The starting design was an antibody Fv, a paired heavy-chain and light-chain variable domain, set against a helical face of a tail fiber assembly protein from Enterobacteriaceae. Every structure and every effect on binding described here was computed, and none was measured.

Target sequence: MMSNYALVKNGVVENVVVWDGKGELFSEFVTVELNDDSVASVGWSYDGKEFTPPPEPEKTHEELIAEADAEKQSRLDYASSKIVVWQTKLLMGRKLTTDETASLNAWMDYIDAVTEIDSSSATDICWPEMPKQ

Starting design: VH: DVQLQESGPSLVKPSQTLSLTCSVTGDSLSGGRWSWIRKFPGNRLEYMGYVYNDRNTNYNPSLKSRISITRDTSKNQYYLDLNSVTTEDTATYYCANRPVRYWGQGTLVTVSA VL: DIVLTQSPATLSVTPGNSVSLSCRASQSVLILLHWYQQKSHESPRLLIKFAFFLMSGIPSRFSGSGSGTDFTLSINSVETEDFGMYFCQQSYTSLPTFGGGTKLEIK

Predicted complex (target, then binder):
Amino acid sequence: MMSNYALVKNGVVENVVVWDGKGELFSEFVTVELNDDSVASVGWSYDGKEFTPPPEPEKTHEELIAEADAEKQSRLDYASSKIVVWQTKLLMGRKLTTDETASLNAWMDYIDAVTEIDSSSATDICWPEMPKQ
Amino acid sequence: DVQLQESGPSLVKPSQTLSLTCSVTGDSLSGGRWSWIRKFPGNRLEYMGYVYNDRNTNYNPSLKSRISITRDTSKNQYYLDLNSVTTEDTATYYCANRPVRYWGQGTLVTVSA
Amino acid sequence: DIVLTQSPATLSVTPGNSVSLSCRASQSVLILLHWYQQKSHESPRLLIKFAFFLMSGIPSRFSGSGSGTDFTLSINSVETEDFGMYFCQQSYTSLPTFGGGTKLEIK
């Protein structure tokens, strides 16, 4: 009967294999059968009882700035796309409803707030709340 | 309705400090960002910088060694100090909010010996 | 820095005719491009925000279009009160920049 096995060496999962659990094929490892209640992947730690995922690598200051810049750009792109649809309506000679006008103004205020965010702060950014859709 | 008004000297000698005041009415300085913008002879506009609070300023890199923008919320005024001026700093100086929408009337400052 | 190039530098027009003013950005600013009018001895006045949206109190003969790098301000049937300087300004970067302006003058 074939099952998934974690192959553990020096407290670290080096591989996950399908195996029947018999023989000496993986004798240089601690072999731990995985079932529905236990999960593991390559790189996880094993202490003899539980598997623990590896800690996420710490990000550099430059990586945090780049992430903040990307978030800022993503928010500006999304907000721009929301208001461009109203540009199309107005060009076709249609009027915006009272609710659409309020939404447009809220998105314009949101864009202004996002453009004021200094992404070089990296870690203490309080992003403005997006207008409700 | 927000109104901004510049005040200060119209003539400054080279190497001196240009100091201007912007008085704001119709809104509180607290919570807002407040700008200085100048227009050179020949109609070129330059954004000089803004102040949000005493620790959050953003200055044009071309000016960053010479510029200081500060505020006094109790007087609802904010200030421009531009050190070591030359004749190239002759311009009309405007205060404005940020995002830029409302402008003061502007004050011409001439730098001349 | 994002350079905004406005053309033409001077545009002469007879009242009643229509005109278009160009602003080109050195890189994309999405729709974060704004238009100002400045008449002689006055401070600038915001006409159009976000490339397209006409500010309250601005006559409907003004319109804006464009996105990314190429933007246009159009004035249908120019009136005598429209003569003056027109500037574009981007707010995409934390330090806004302005175009060099277009002077609209009577022909």
């Amino acid at each position: 009967m074939m099952s998934n096995y974690a192959l553990v060496k020096n407290g670290v999962v080096e591989n996950v294999v399908v195996w029947d659990g018999k023989g000496e094929l993986f004798s240089e490892f601690v072999t731990v059968e995985l079932n529905d209640d236990s999960v593991a992947s390559v790189g996880w730690s094993y202490d003899g009882k539980e598997f623990t995922p590896p800690p996420e690598p710490e990000k550099t200051h430059e990586e945090l700035i780049a992430e903040a810049d990307a978030e800022k750009q993503s928010r500006l792109d999304y907000a721009s796309s929301k208001i461009v649809v109203w540009q199309t309506k107005l060009l076709m000679g249609r009027k915006l409803t009272t609710d659409e006008t309020a939404s447009l103004n809220a998105w314009m205020d949101y864009i202004d707030a996002v453009t004021e965010i200094d992404s070089s702060s990296a870690t203490d950014i309080c992003w403005p709340e997006m207008p409700k859709q | 309705d927000v109104q901004l008004q510049e005040s200060g000297p119209s003539l400054v000698k080279p190497s001196q400090t240009l100091s201007l005041t912007c008085s704001v009415t119709g809104d509180s300085l607290s919570g807002g960002r407040w700008s200085w913008i100048r227009k050179f002879p020949g109609n070129r506009l330059e954004y000089m910088g803004y102040v949000y609070n005493d620790r959050n300023t953003n200055y044009n890199p071309s000016l960053k060694s010479r510029i200081s923008i500060t505020r006094d919320t109790s007087k609802n005024q904010y200030y421009l100090d531009l050190n070591s001026v030359t004749t190239e700093d002759t311009a009309t100086y405007y205060c404005a909010n940020r995002p830029v929408r409302y402008w003061g009337q502007g004050t011409l400052v001439t730098v001349s010996a | 820095d994002i350079v905004l190039t406005q053309s033409p530098a001077t545009l002469s027009v007879t009242p009643g005719n229509s005109v278009s003013l160009s602003c080109r950005a050195s890189q994309s600013v999405l729709i974060l491009l704004h238009w100002y009018q400045q008449k002689s001895h006055e401070s600038p006045r915001l006409l159009i925000k976000f490339a397209f949206f006409l500010m309250s109190g601005i006559p409907s003969r003004f319109s804006g279009s464009g996105s990314g790098t190429d933007f246009t301000l159009s004035i249908n049937s120019v009136e005598t009160e429209d003569f003056g300087m027109y500037f574009c300004q981007q707010s995409y970067t934390s330090l806004p920049t302005f175009g060099g302006g277009t002077k609209l003058e009577i022909k």

Residues are numbered sequentially along each chain, without a standard antibody scheme. The light chain made most of the nonpolar contacts. Its CDR-L1 residues L30, I31 and L32 lay along target L76, D77, S80 and I83, while CDR-L2 residues F50, F52 and F53 covered a patch including target L90, L91, L104, M108 and I111. Light-chain Y92 hydrogen-bonded to target Q73, and light-chain K49 paired with target D112. Heavy-chain P99 also rested on D112, and heavy-chain R33 and R98 formed salt bridges with target E116. Each candidate was built from the current lead, initially this design, and compared with it.

The first candidate carried heavy-chain R33L in CDR-H1, where the arginine had lain against target E116 and paired with its charge. By the model, it was far less likely to bind, and the swap was dropped. No reliable pose emerged. Leucine cannot complement a carboxylate, so the missing positive charge was a plausible cause.

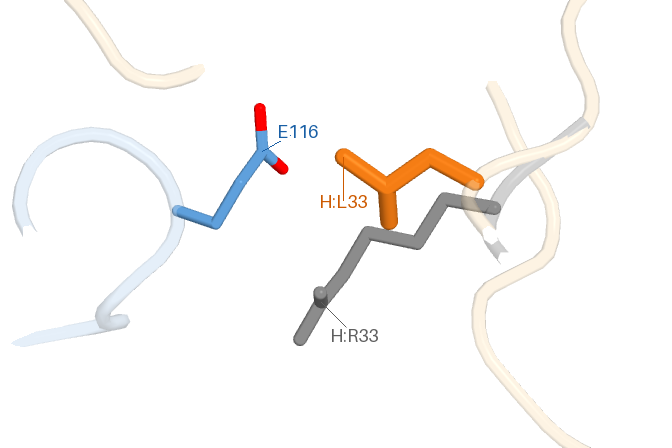
Heavy-chain R33L is overlaid on the earlier pose beside target E116, with the old side chain gray, the new one orange and the target blue. Throughout, dashed lines are the polar contacts of just the one model drawn; only those that persist from model to model count as bonds in the text.

Next door, heavy-chain G32K replaced a glycine that had no consistent contact with the target. The model rated this candidate far more likely to bind, and it became the current lead. The lysine made no lasting contact either, although light-chain Y92 took over from light-chain L32 against target L76. The contacts did not explain so large a gain. Added positive charge near an acidic surface, or a less flexible loop, might have contributed.

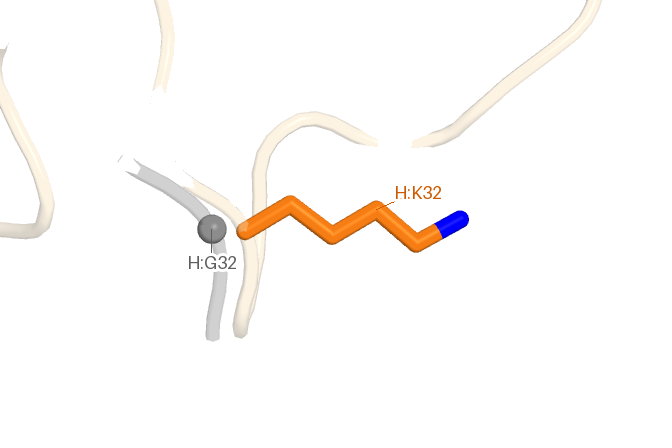
Heavy-chain G32K is shown, with no target residue near enough to be drawn.

Heavy-chain R33K + light-chain F53S altered both the arginine paired with target E116 and a CDR-L2 ring resting on target L104 and M108. Binding became less likely in the model, so neither swap was kept. The lysine retained the salt bridge and hydrogen-bonded to the backbone of E116, while the serine reached only M108. Target D112 changed partners from light-chain K49 to heavy-chain R101. Poorer coverage of the nonpolar patch was a reasonable suspect, but the two effects could not be separated.

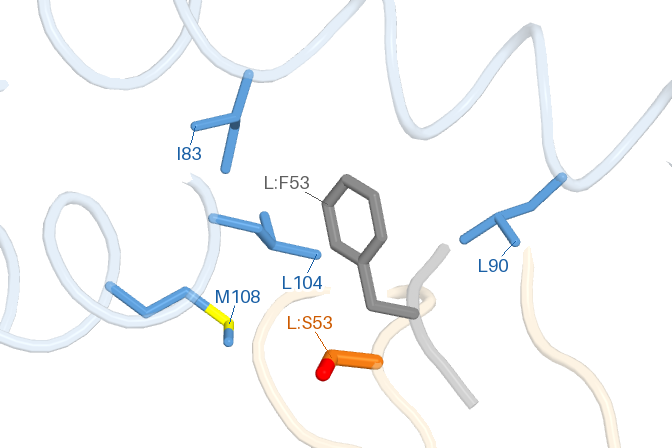
Light-chain F53S is shown with target I83, L90, L104 and M108.

Light-chain I31L exchanged one isomer for another at a position touching target S80, I83 and V84. This candidate was more likely to bind, by the model, and took over as the current lead. Leucine kept the same neighbors. Meanwhile light-chain F52 gained target W86 and L104, light-chain F50 reached target D112, and light-chain Y92 left target L76. Moving the side-chain branch away from the backbone may have let the neighboring rings settle more closely.

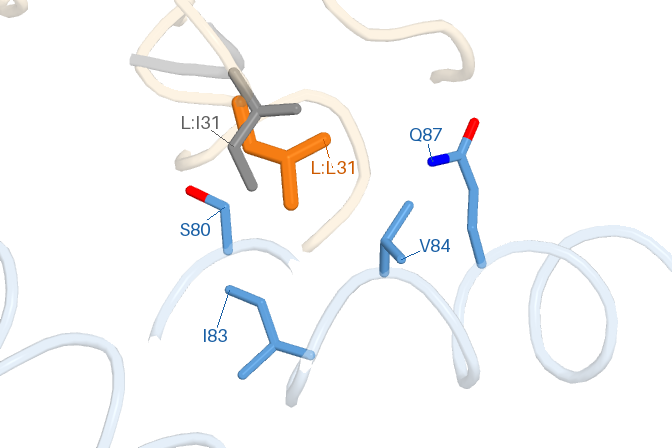
Light-chain I31L is shown with target S80, I83, V84 and Q87.

In CDR-H3, heavy-chain R101Y replaced an arginine with no persistent target contact in the current lead. The model judged the result less likely to bind, and the arginine stayed. Tyrosine did lie against target D112 and hydrogen-bond to it, but heavy-chain R33 and R98 both lost their salt bridges to target E116, and R33 came near the positive target K72. The new contact apparently cost more elsewhere than it supplied.

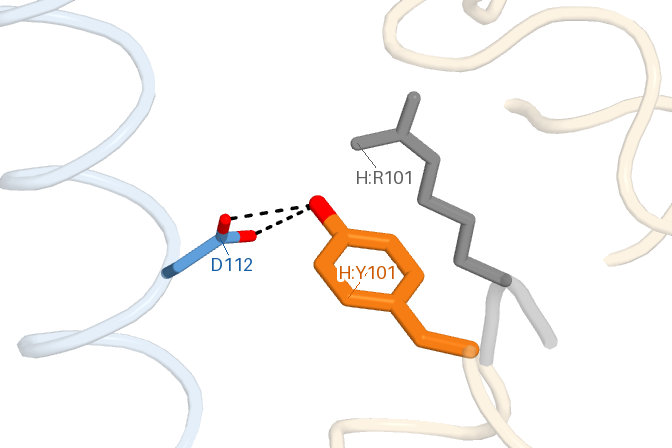
Heavy-chain R101Y is shown with target D112.

Light-chain L30A shortened a CDR-L1 side chain that rested on target L76. The candidate came out far less likely to bind in the model and was set aside. Alanine only grazed target D77 and S80, and light-chain F52 lost target W86. In this setting, giving up the leucine's nonpolar contact seemed to loosen the light chain's fit.

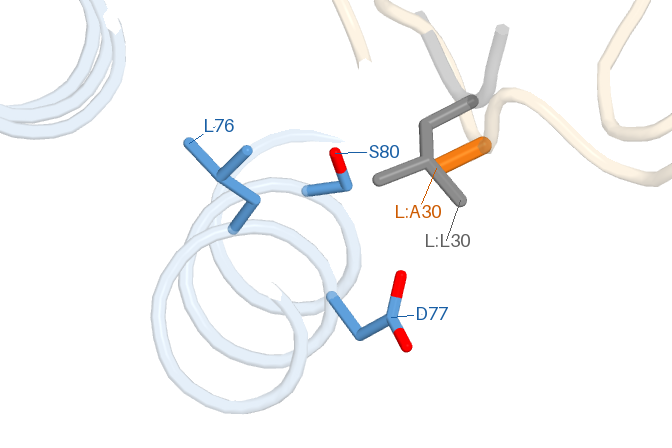
Light-chain L30A is shown with target L76, D77 and S80.

Heavy-chain R98F put an aromatic ring in place of the CDR-H3 arginine that lay against target E116 and formed a salt bridge with it. By the model, binding was less likely, and the current lead stood. The ring still touched E116 but could not pair with its charge. Light-chain K49 and F50 also lost their contacts with target D112. An uncharged ring was probably a poorer match for this acidic region.

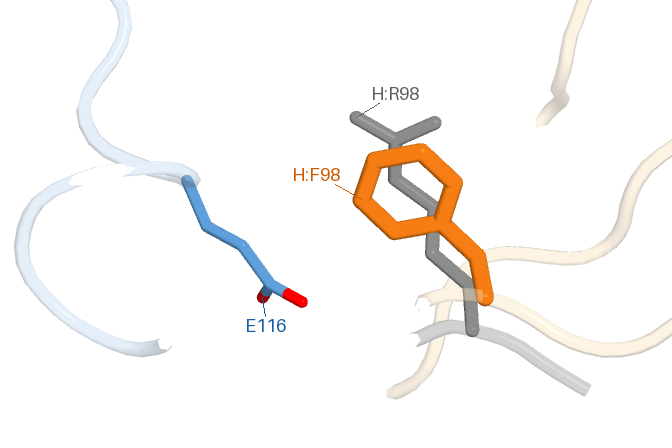
Heavy-chain R98F is shown with target E116.

Heavy-chain P99L + light-chain L30A combined a swap at the CDR-H3 proline touching target D112 with removal of the leucine touching target L76. The model found this candidate more likely to bind, and both swaps entered the current lead. Heavy-chain L99 spread across target D112, T115 and E116, while light-chain A30 again just brushed target D77 and S80. Heavy-chain R101 replaced light-chain K49 as the partner of D112, and the backbone of light-chain L31 hydrogen-bonded to target S80. Heavy-chain R98 lost its salt bridge and sat near target K72, so that bridge was evidently dispensable here.

Since L30A alone had done badly on the same lead, the recovery could be attributed to P99L, perhaps through its broader contact with the helix. P99L was never tried alone, leaving open whether the alanine was useful or merely tolerated.

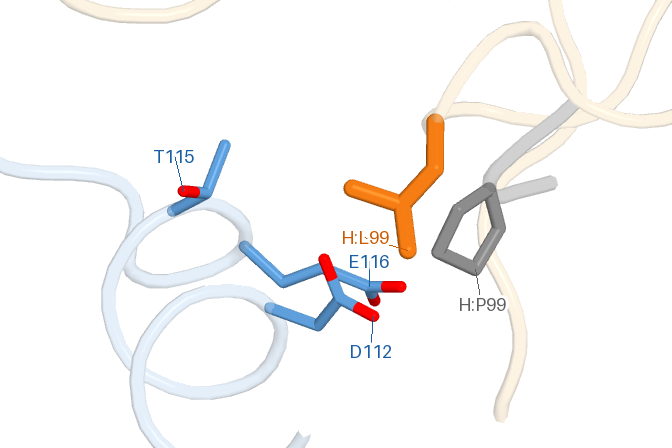
Heavy-chain P99L is shown with target D112, T115 and E116.

Light-chain Y92F removed the hydroxyl from a CDR-L3 tyrosine that by then lay against target Q73, L76 and D77 and hydrogen-bonded to D77. This left the candidate far less likely to bind, by the model, and it was not adopted. Phenylalanine still touched Q73 and L76 but lost D77 entirely. So small a chemical change pointed to the hydroxyl's hydrogen bond as an important anchor.

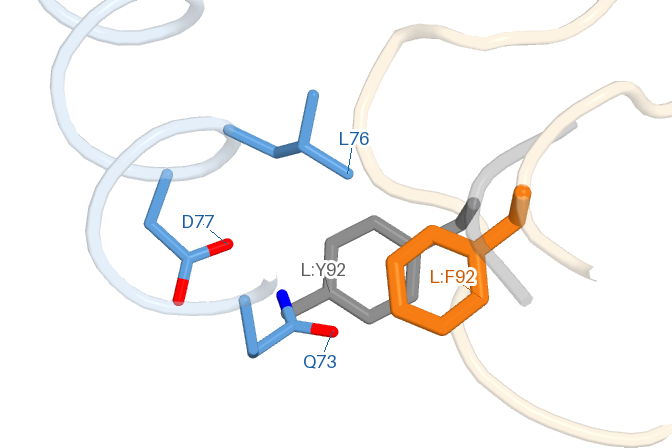
Light-chain Y92F is shown with target Q73, L76 and D77.

Light-chain Y92S offered a hydroxyl without the ring that had spanned target Q73, L76 and D77. The model rated it far less likely to bind, so tyrosine remained. No dependable pose was obtained. Taken with the phenylalanine, this suggested that the site needed both a ring to cover the helix and a hydroxyl held far enough out to reach D77.

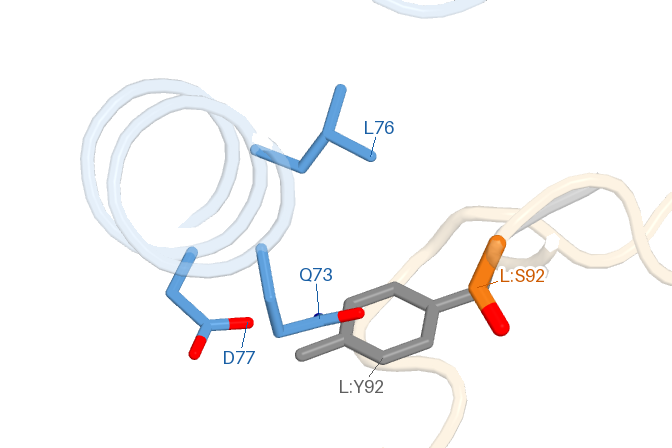
Light-chain Y92S is shown with target Q73, L76 and D77.

Heavy-chain L99E + light-chain F52W changed the leucine on target D112, T115 and E116 together with the ring on target Q87, L90 and L104. The pair was far less likely to bind in the model and was discarded. The complex had no trustworthy pose. Glutamate could have been repelled by the two acidic residues, and tryptophan could have been too bulky, but neither was tested separately.

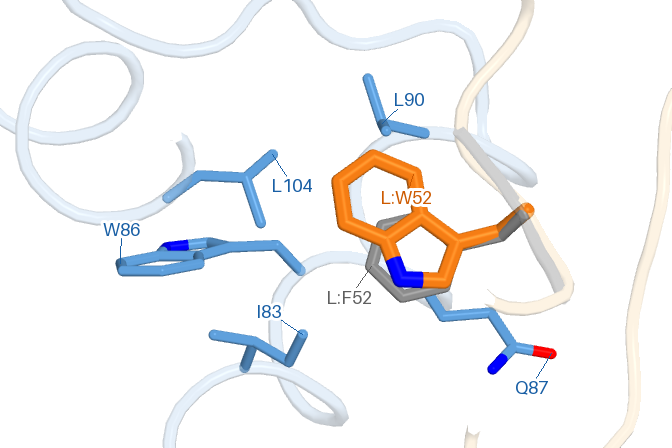
Light-chain F52W is overlaid on the earlier pose with target I83, W86, Q87, L90 and L104.

Light-chain L31W enlarged the residue that sat on target S80, I83 and V84 and hydrogen-bonded through its backbone to S80. By the model, binding became far less likely, and leucine was retained. The placement was too uncertain to yield contacts. A site that had accepted isoleucine and leucine probably lacked room for an indole.

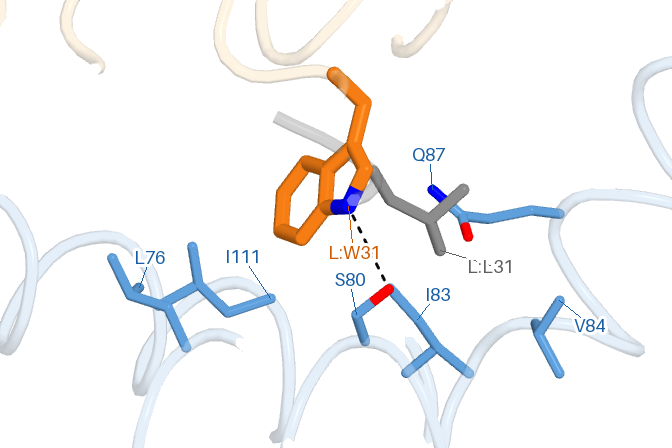
Light-chain L31W is shown with target L76, S80, I83, V84, Q87 and I111.

Light-chain L32F introduced a ring where leucine bridged target L76 and I111. The model scored the candidate as far less likely to bind, and the current lead was unchanged. Again no reliable pose formed. Both side chains are nonpolar, so size or shape was the likelier problem.

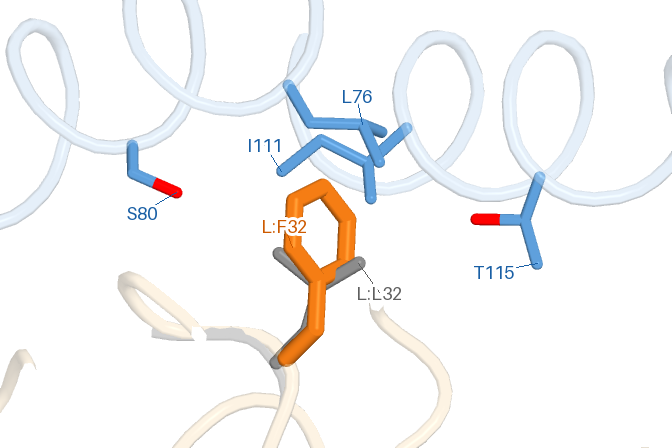
Light-chain L32F is overlaid on the earlier pose with target L76, S80, I111 and T115.

Light-chain A30G + L31I trimmed the alanine skimming target D77 and S80 and restored isoleucine at the position on target S80, I83 and V84. This candidate was far less likely to bind, by the model, and was not carried forward. Its pose could not be established. Glycine may have loosened the loop, and isoleucine had earlier fared worse than leucine, but their shares of the loss were unknown.

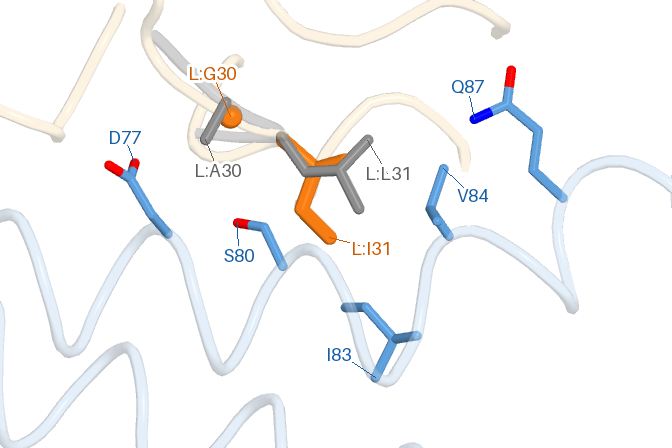
Light-chain A30G + L31I is overlaid on the earlier pose with target D77, S80, I83, V84 and Q87.

The best design overall therefore carried heavy-chain G32K + P99L and light-chain L30A + I31L. By the model, it was far more likely to bind than the starting design, and its interface was predicted with confidence.

Final design: VH: DVQLQESGPSLVKPSQTLSLTCSVTGDSLSGKRWSWIRKFPGNRLEYMGYVYNDRNTNYNPSLKSRISITRDTSKNQYYLDLNSVTTEDTATYYCANRLVRYWGQGTLVTVSA VL: DIVLTQSPATLSVTPGNSVSLSCRASQSVALLLHWYQQKSHESPRLLIKFAFFLMSGIPSRFSGSGSGTDFTLSINSVETEDFGMYFCQQSYTSLPTFGGGTKLEIK

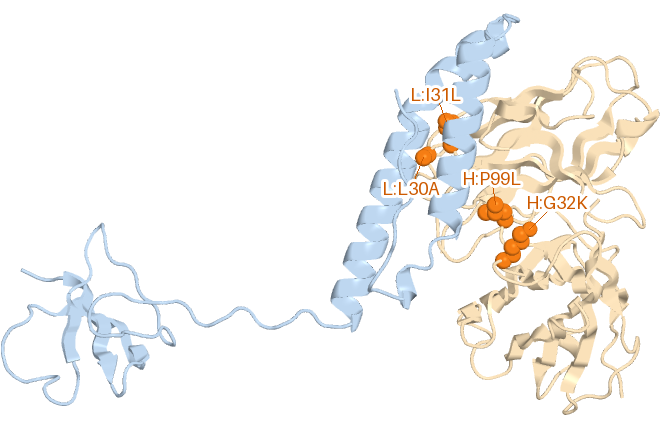
The whole final complex is shown with the target pale blue, the binder pale orange and the side chains that differ from the start as orange spheres.

The predictions favored a binder that fitted the target's nonpolar surface closely and met its acidic residues with complementary groups. In the light chain, that meant leucine at 31 on target S80, I83 and V84, leucine at 32 between target L76 and I111, and tyrosine at 92 reaching target D77. Light-chain phenylalanines at 50, 52 and 53 covered target L90, L104, M108 and I111, although their individual worth was never isolated. In the heavy chain, the predictions favored arginine at 33 for target E116, arginine at 101 for target D112, and leucine at 99 across target D112, T115 and E116. They also preferred heavy-chain K32 and R98, despite neither making a favorable direct contact in the final pose.

The predictions argued against replacing those heavy-chain arginines with uncharged residues, putting aromatic bulk at light-chain 31 or 32, and removing either the ring or the hydroxyl of light-chain Y92. Alanine at light-chain 30 fared well only alongside heavy-chain L99, so it could not be recommended on its own.